Biochemist: The binder covers a mixed surface of aromatic, aliphatic and charged residues on a PEGA domain-containing protein from Idiomarina.

The target sequence is: MKKALLLAASLSLLTTACAYQPHQETQVVDDRPQVSFVWQHDSVDADQAEVYVDGQRFGTVSEFAYPDNAVPVLIGEHVIEVRHGDTVLYSKRDYFGESISYKLEVTND

The starting design, a 70-residue minibinder, is: SEEMLRMLKRDRRQLKKQERMLQKLLYLAMNSPDASEKEIRRLRRQIMQVEMDLRTVDMMIRMVEEALNQ

Modelled complex:
Amino acid sequence: MKKALLLAASLSLLTTACAYQPHQETQVVDDRPQVSFVWQHDSVDADQAEVYVDGQRFGTVSEFAYPDNAVPVLIGEHVIEVRHGDTVLYSKRDYFGESISYKLEVTND
Amino acid sequence: SEEMLRMLKRDRRQLKKQERMLQKLLYLAMNSPDASEKEIRRLRRQIMQVEMDLRTVDMMIRMVEEALNQ
């Protein structure tokens, strides 16, 4: 406990004169739907497969791999695609609800 | 120290990634017929906060770099 107090005092000196900002934003930021991918494709590397949400590229599948990472999406209906070059490896239209985590499995089909 | 500088640069990369993600969400929200004005305003506030955090991290990086050049 004494070490935690010293760390808090150090952070206050580094950030602001009045102390650090209240921490209330983390819980609010996590209310968006979260989508993670389980990569089960044998011939395409997850680093080469790209995630699209409603036609917008968000990154590679490996960047959003279950369980450690996710792509946030807005609440509502979206089309999630996984593409490799011009080939669509996976496509799902679904409704994504508040504070729900979705696990999408991408297979060789 | 150089270790602190490495940690700050990693934090900057993560903040830039978060900013890009939020900007993509804002783009989708602004082009969606179903997006709420509340969600658009919330996204803009979050982007503004990340940009402020990036300015802070950039300042800390400069301060550490100057100290290491001493």
């Amino acid at each position: 406990m004494k070490k935690a107090l010293l760390l808090a005092a150090s952070l206050s000196l580094l950030t602001t004169a009045c102390a650090y900002q209240p921490h209330q934003e983390t819980q609010v930021v996590d209310d968006r739907p979260q989508v993670s991918f389980v990569w089960q494709h044998d011939s395409v590397d997850a680093d080469q497969a790209e995630v699209y949400v409603d036609g917008q590229r968000f990154g590679t599948v490996s960047e959003f791999a279950y369980p450690d990472n996710a792509v946030p999406v807005l609440i509502g209906e979206h089309v999630i695609e996984v593409r490799h070059g011009d080939t669509v490896l996976y496509s799902k239209r679904d409704y994504f609800g508040e504070s729900i985590s979705y696990k999408l499995e991408v297979t060789n089909d | 120290s150089e270790e602190m500088l490495r940690m700050l640069k990693r934090d900057r990369r993560q903040l830039k990634k978060q900013e890009r993600m939020l900007q993509k969400l804002l783009y989708l929200a602004m082009n969606s017929p179903d997006a709420s004005e509340k969600e658009i305003r919330r996204l803009r506030r979050q982007i503004m906060q990340v940009e402020m955090d990036l300015r802070t991290v950039d300042m800390m990086i400069r301060m550490v770099e100057e100290a290491l050049n001493q």

How do they meet?

Structural biologist: The binder's first helix lies across target F58, F64 and P72 through L74, while its second meets the loop carrying target D31 and R32. All the structures and outcomes here are model predictions, untested by experiment.

Biochemist: What happens in the trial of K24T+D53N?

Structural biologist: Predicted affinity is essentially unchanged, so the starting design remains the incumbent. In the first helix, threonine keeps K24's contact with target Q56 and F58. It loses the hydrogen bond to target R57's backbone, but also removes a positive charge near that arginine. The pose shifts, with binder N53 reaching target Y20 and binder M21 leaving target F58. Gains and losses may cancel.

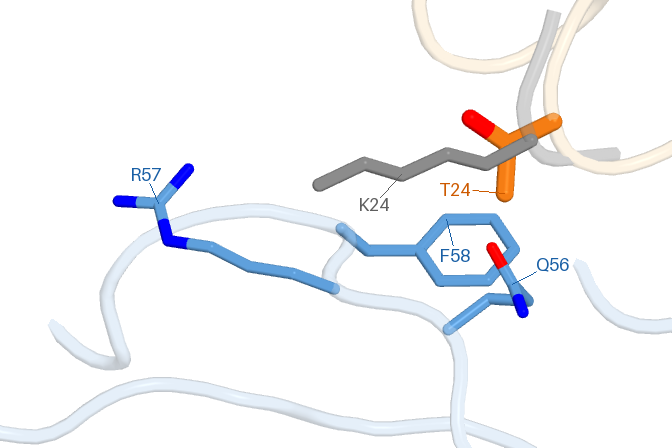
Binder swap K24T beside target Q56, R57 and F58, with the old side chain gray, the new one orange and target residues blue. Throughout, dashed lines are the polar contacts of just the one model drawn; some don't hold up in repeat predictions, and the text doesn't count them.

Biochemist: And E39D+R42F, in the second helix?

Structural biologist: That comes out far behind in the prediction. Binder E39 and R42 form salt bridges with target R32 and D31, respectively. Aspartate shortens one partner and phenylalanine removes the other's charge, which could undo that pairing. The variant has no reliable placement, so its contacts are unknown.

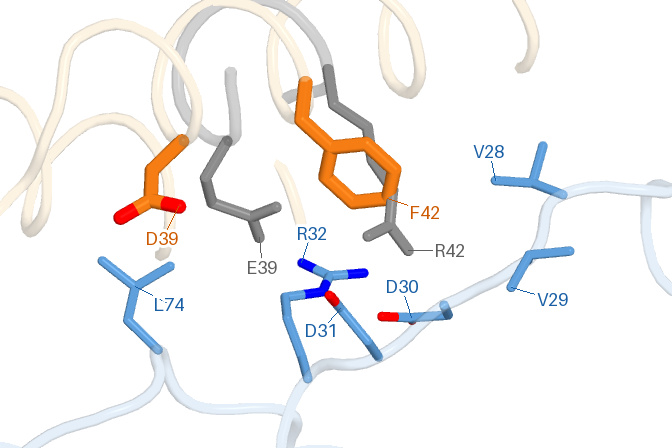
Binder swaps E39D+R42F near target D30, D31, R32 and L74.

Biochemist: What about M21W+Y27G?

Structural biologist: It is a much poorer predicted binder. M21 nestles among target F58, F64 and P72, whereas tryptophan misses F64, perhaps being too bulky to settle there. Binder Y27 only grazes target Q56, but glycine loses that touch and could also loosen the first helix.

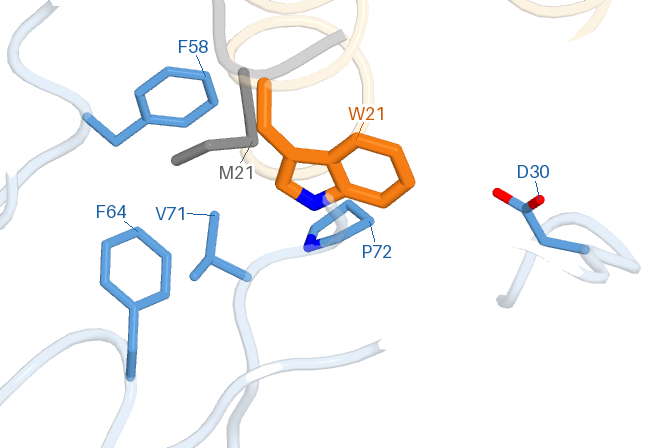
Binder swap M21W among target F58, F64 and P72.

Biochemist: How does E39L+R42Y fare?

Structural biologist: Predicted affinity falls sharply, and the model cannot place the binder with confidence. Neither new side chain can form the original salt bridges to target R32 and D31, suggesting that this loop needs charged partners.

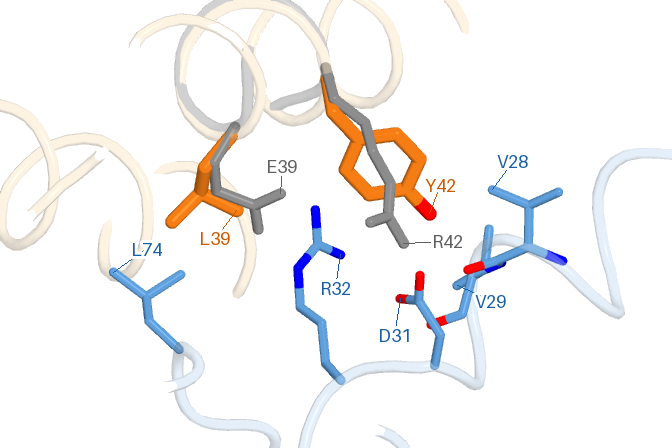
Binder swaps E39L+R42Y near target D31, R32 and L74, with the variant laid onto the earlier design's pose.

Biochemist: What does L28Q+A35V do?

Structural biologist: It comes out ahead in the prediction and becomes the incumbent. Binder L28 rests against target V53, Q56 and F58. Glutamine keeps the F58 contact and hydrogen-bonds to Q56 and the V53 backbone, so an amide appears to suit this partly polar edge. In the binder's loop, V35 brushes target L74 where alanine made no lasting contact, while binder E39 leaves L74. Either swap could contribute.

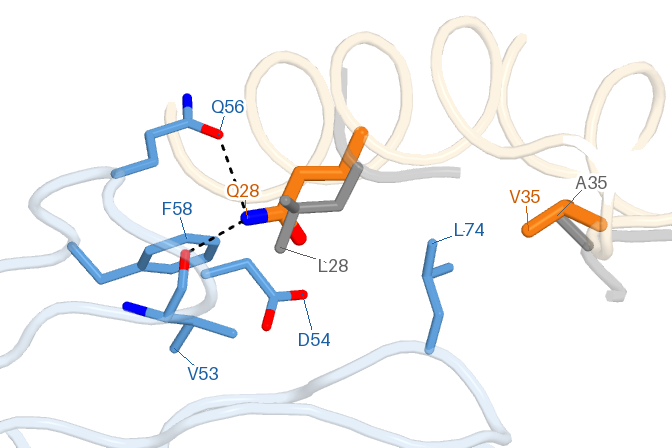
Binder swaps L28Q+A35V near target V53, Q56, F58 and L74.

Biochemist: And Q18L+Y27A, in the first helix?

Structural biologist: Predicted affinity falls. Leucine meets target V28, where binder Q18 had no steady partner, and binder K24 gains contact with target R57. Alanine gives up binder Y27's faint touch on target Q56. These contacts do not readily explain the decline.

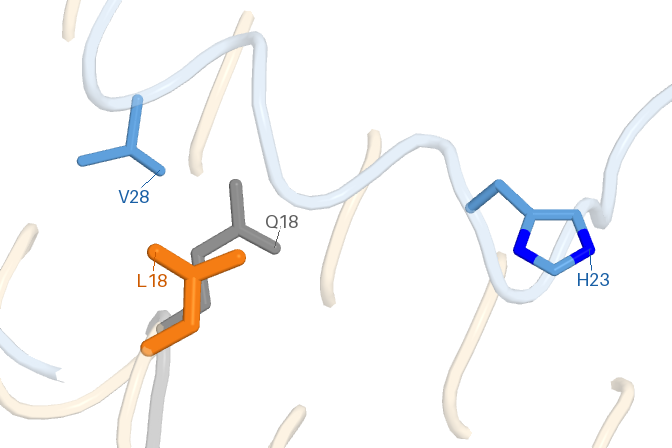
Binder swap Q18L near target H23 and V28.

Biochemist: What comes of T56E+R62A, in the second helix?

Structural biologist: The prediction is about level, and the incumbent stays. Binder T56 skims target T16 and Y20, and glutamate skims only T16. Binder position 62 has no lasting contact either way, so little changes at the interface.

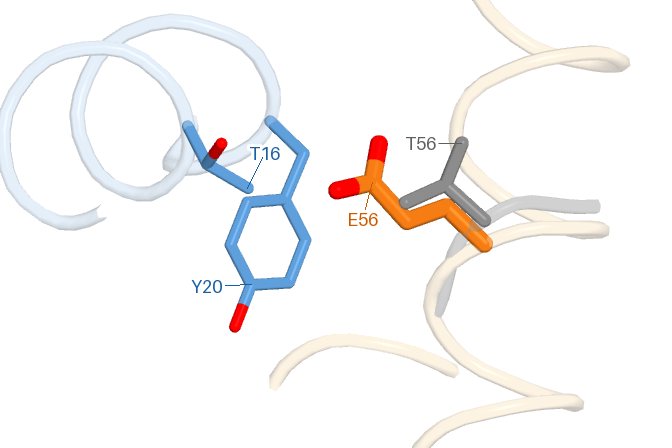
Binder swap T56E near target T16 and Y20.

Biochemist: How about K24L+Q46P?

Structural biologist: This variant is a far poorer predicted binder. Leucine meets target F58 and F64 but loses K24's hydrogen bond to the target R57 backbone. Proline meets target E25, abandons Q46's hydrogen bond to target R32, and may distort the second helix. The pose shifts, pulling binder M21 and L25 off target F58 despite new hydrogen bonds elsewhere. Since the earlier trial tolerated losing K24's bond, I suspect proline, though it is not isolated.

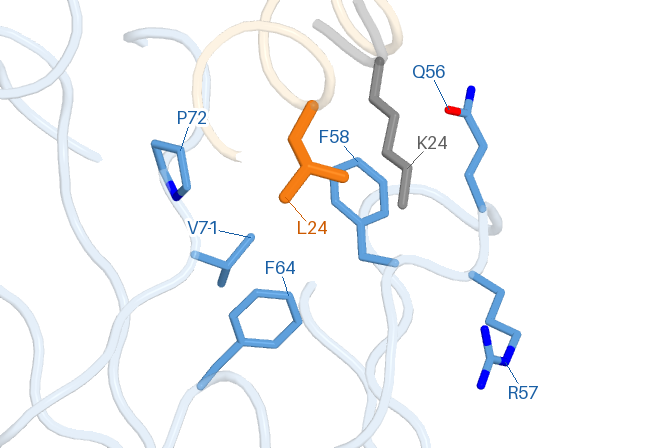
Binder swap K24L near target Q56, R57, F58 and F64.

Biochemist: Where does V35L+R42N land?

Structural biologist: Behind the incumbent in the prediction. Asparagine loses binder R42's salt bridge to target D31 and finds no steady replacement, while leucine loses binder V35's light touch on target L74. Other contacts rearrange, but the missing charge is a plausible cause.

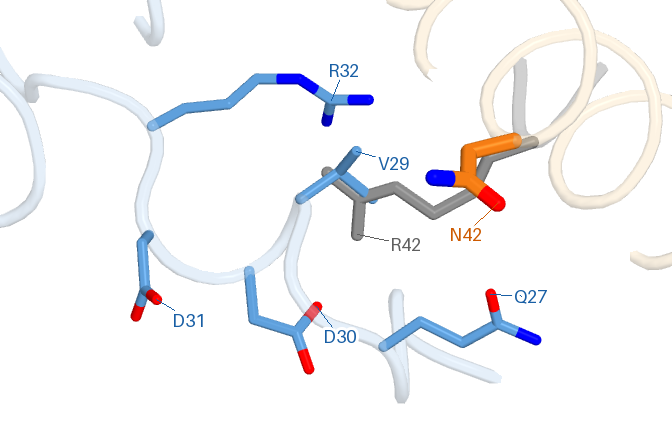
Binder swap R42N near target D30, D31 and R32.

Biochemist: What about L8M+M21V, in the first helix?

Structural biologist: Predicted affinity rises, making this the new incumbent, with Q28 and V35 carried along. Methionine reaches target Y20, which binder L8 did not engage. The smaller valine retains M21's contacts with target F58, F64 and P72. The pose shifts, and binder K17 now lies against target F64 and hydrogen-bonds to target N69 and the E63 backbone, although some contacts with target L13 and Y20 go. A compact side chain may permit this seating, but the swaps cannot be credited separately.

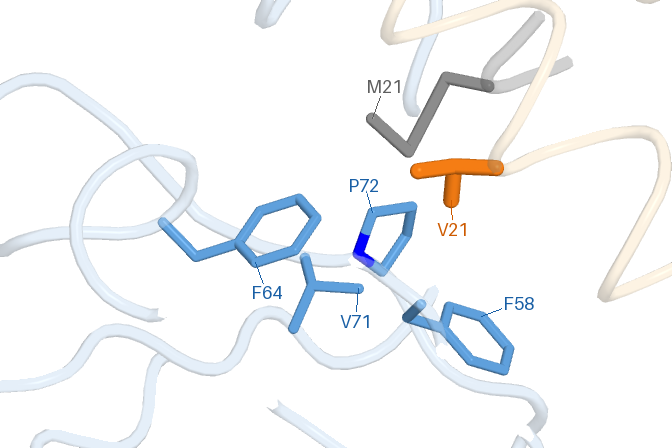
Binder swap M21V among target F58, F64 and P72.

Biochemist: And Q28Y+A67L?

Structural biologist: There is a large drop in predicted affinity. Tyrosine trades Q28's bonds to target V53 and Q56, and its F58 contact, for a hydrogen bond to target D54 and contact with target L74 and H78. Binder L25 loses target V73 and L74, so the ring may be displacing it. In the second helix, L67 keeps alanine's contact with target L13 and adds target A9.

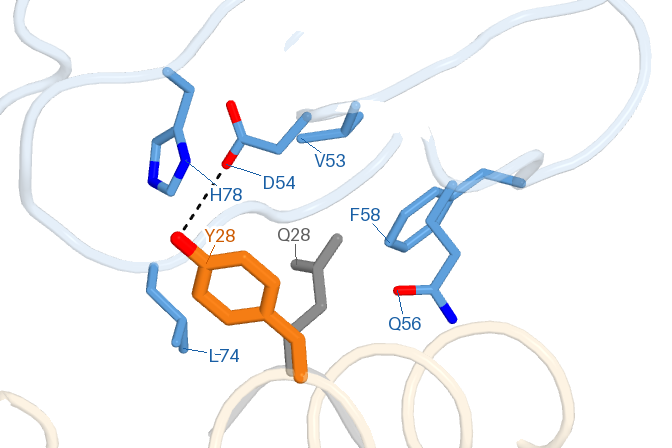
Binder swap Q28Y near target V53, D54, Q56, F58, L74 and H78.

Biochemist: What happens with M7A+M52A?

Structural biologist: Predicted affinity holds about steady, leaving the incumbent in place. Alanine loses binder M7's contact with target P22, which therefore seems dispensable. Binder position 52 has no regular partner before or after.

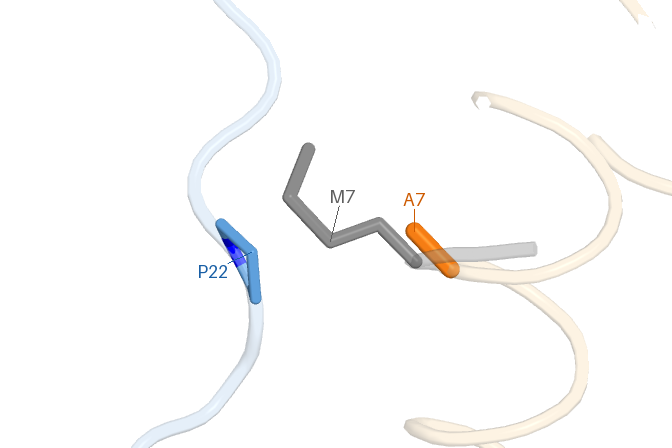
Binder swap M7A beside target P22.

Biochemist: How does L43Y+V64I do, in the second helix?

Structural biologist: The prediction puts it far behind. Tyrosine keeps L43's contact with target R32 and adds target L74, but binder E39 loses its salt bridge to R32. The larger ring may disturb that pairing. Binder I64 meets target L13, just as valine does.

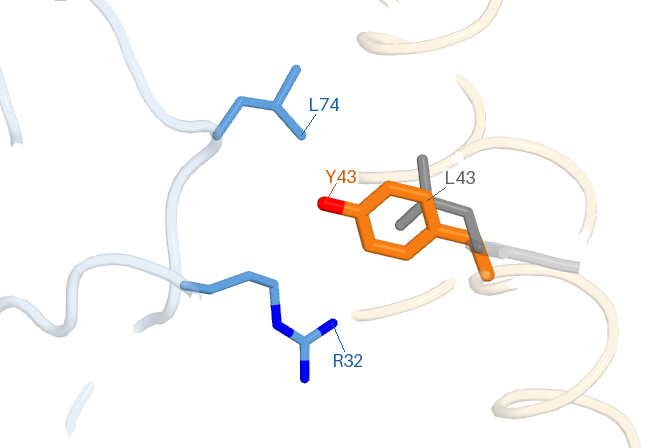
Binder swap L43Y near target R32 and L74.

Biochemist: And L25F+V50I?

Structural biologist: Predicted affinity falls steeply. Binder L25 spans target F58, P72, V73 and L74. Phenylalanine exchanges F58 for target R32, and binder K17 loses its hold on target E63, F64 and N69. Binder position 50 stays clear of the target, so a poorly fitting ring is the likelier explanation.

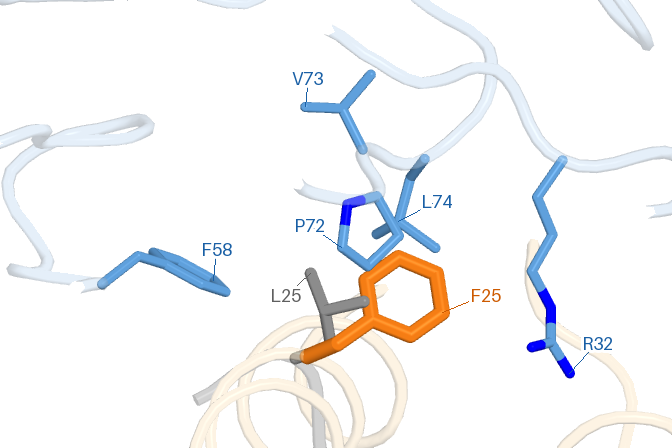
Binder swap L25F near target R32, F58, P72, V73 and L74.

Biochemist: What does R42Y+D53S give?

Structural biologist: A poorer predicted binder. In the incumbent, R42 forms salt bridges with target D30 and D31, whereas tyrosine merely grazes target R32. Binder position 53 exchanges a faint touch on target H23 for similarly faint ones on target A19 and Y20. The pose shifts and binder L43 leaves R32. Again, the acidic loop seems to need its positive partner.

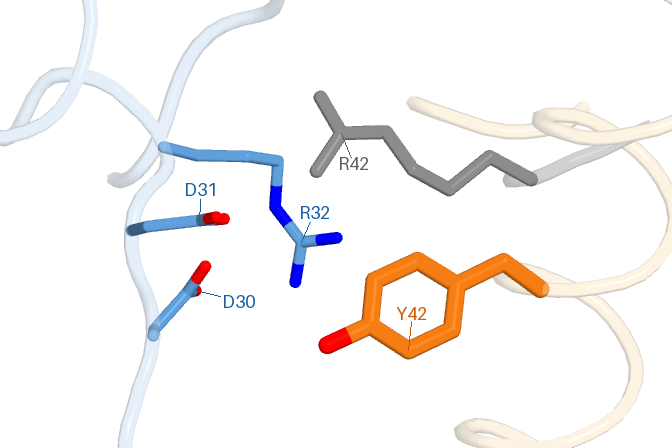
Binder swap R42Y near target D30, D31 and R32.

Biochemist: How about M8I+L15T?

Structural biologist: It roughly ties in the prediction, so the incumbent stands. Isoleucine preserves binder M8's contact with target Y20, while threonine only brushes target H23, against which binder L15 rests. This stretch of the first helix appears tolerant.

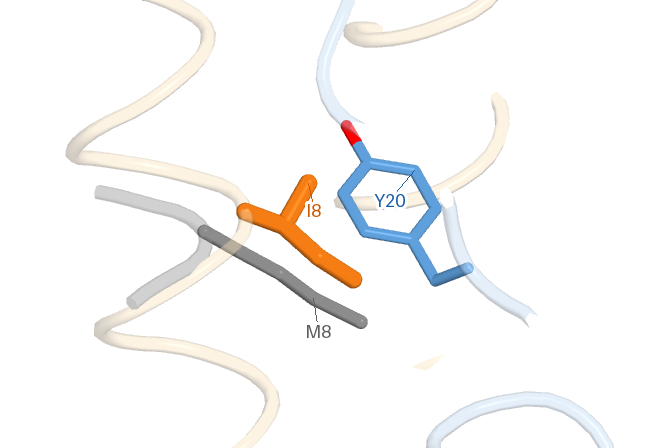
Binder swap M8I beside target Y20.

Biochemist: And L25T+A67I?

Structural biologist: That is a much poorer predicted binder. Of L25's partners, the smaller, more polar threonine keeps only target L74, probably leaving the hydrophobic patch underfilled. Binder E39 and L43 also lose target R32. Binder I67 adds target L14 to the existing L13 contact, evidently without compensating.

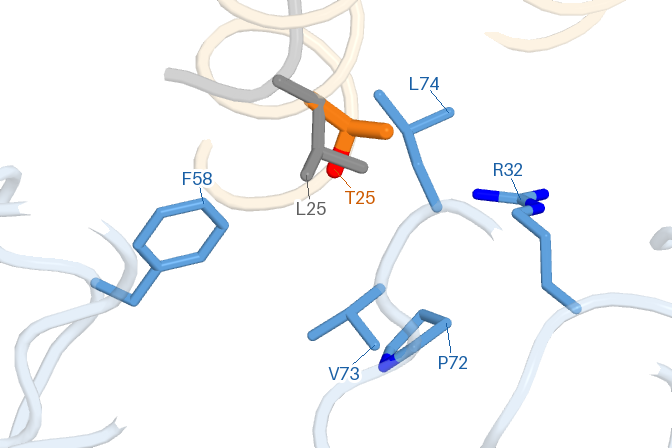
Binder swap L25T near target R32, F58, P72, V73 and L74.

Biochemist: Which design is best overall?

Structural biologist: The incumbent carrying L8M+M21V+L28Q+A35V, which comes out far ahead of the start in the prediction and has a confidently modelled interface.

Its sequence is: SEEMLRMMKRDRRQLKKQERVLQKLLYQAMNSPDVSEKEIRRLRRQIMQVEMDLRTVDMMIRMVEEALNQ

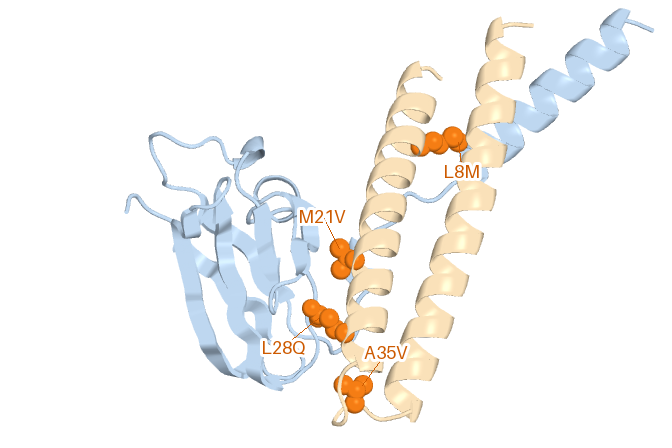
The whole final complex, with the target pale blue, the binder pale orange and side chains that differ from the start as orange spheres.

Biochemist: So what does this target want from a binder?

Structural biologist: The predictions favor moderately sized aliphatic side chains over target F58, F64 and P72 through L74, with valine at binder position 21 and leucine at 25. Beside them, binder Q28 supplies hydrogen bonds to target V53 and Q56, and binder K17 engages target E63 and N69. The charged loop favors complementary partners: binder E39 for target R32, supported by binder L43 and Q46, and binder R42 for target D30 and D31. Methionine or isoleucine at binder position 8 suits target Y20.

Because the swaps come in pairs, individual preferences remain inferences. Still, the predictions argue against aromatic rings at binder positions 21, 25, 28 and 43, threonine at 25, losing the charge at 42, and glycine or proline within the helices.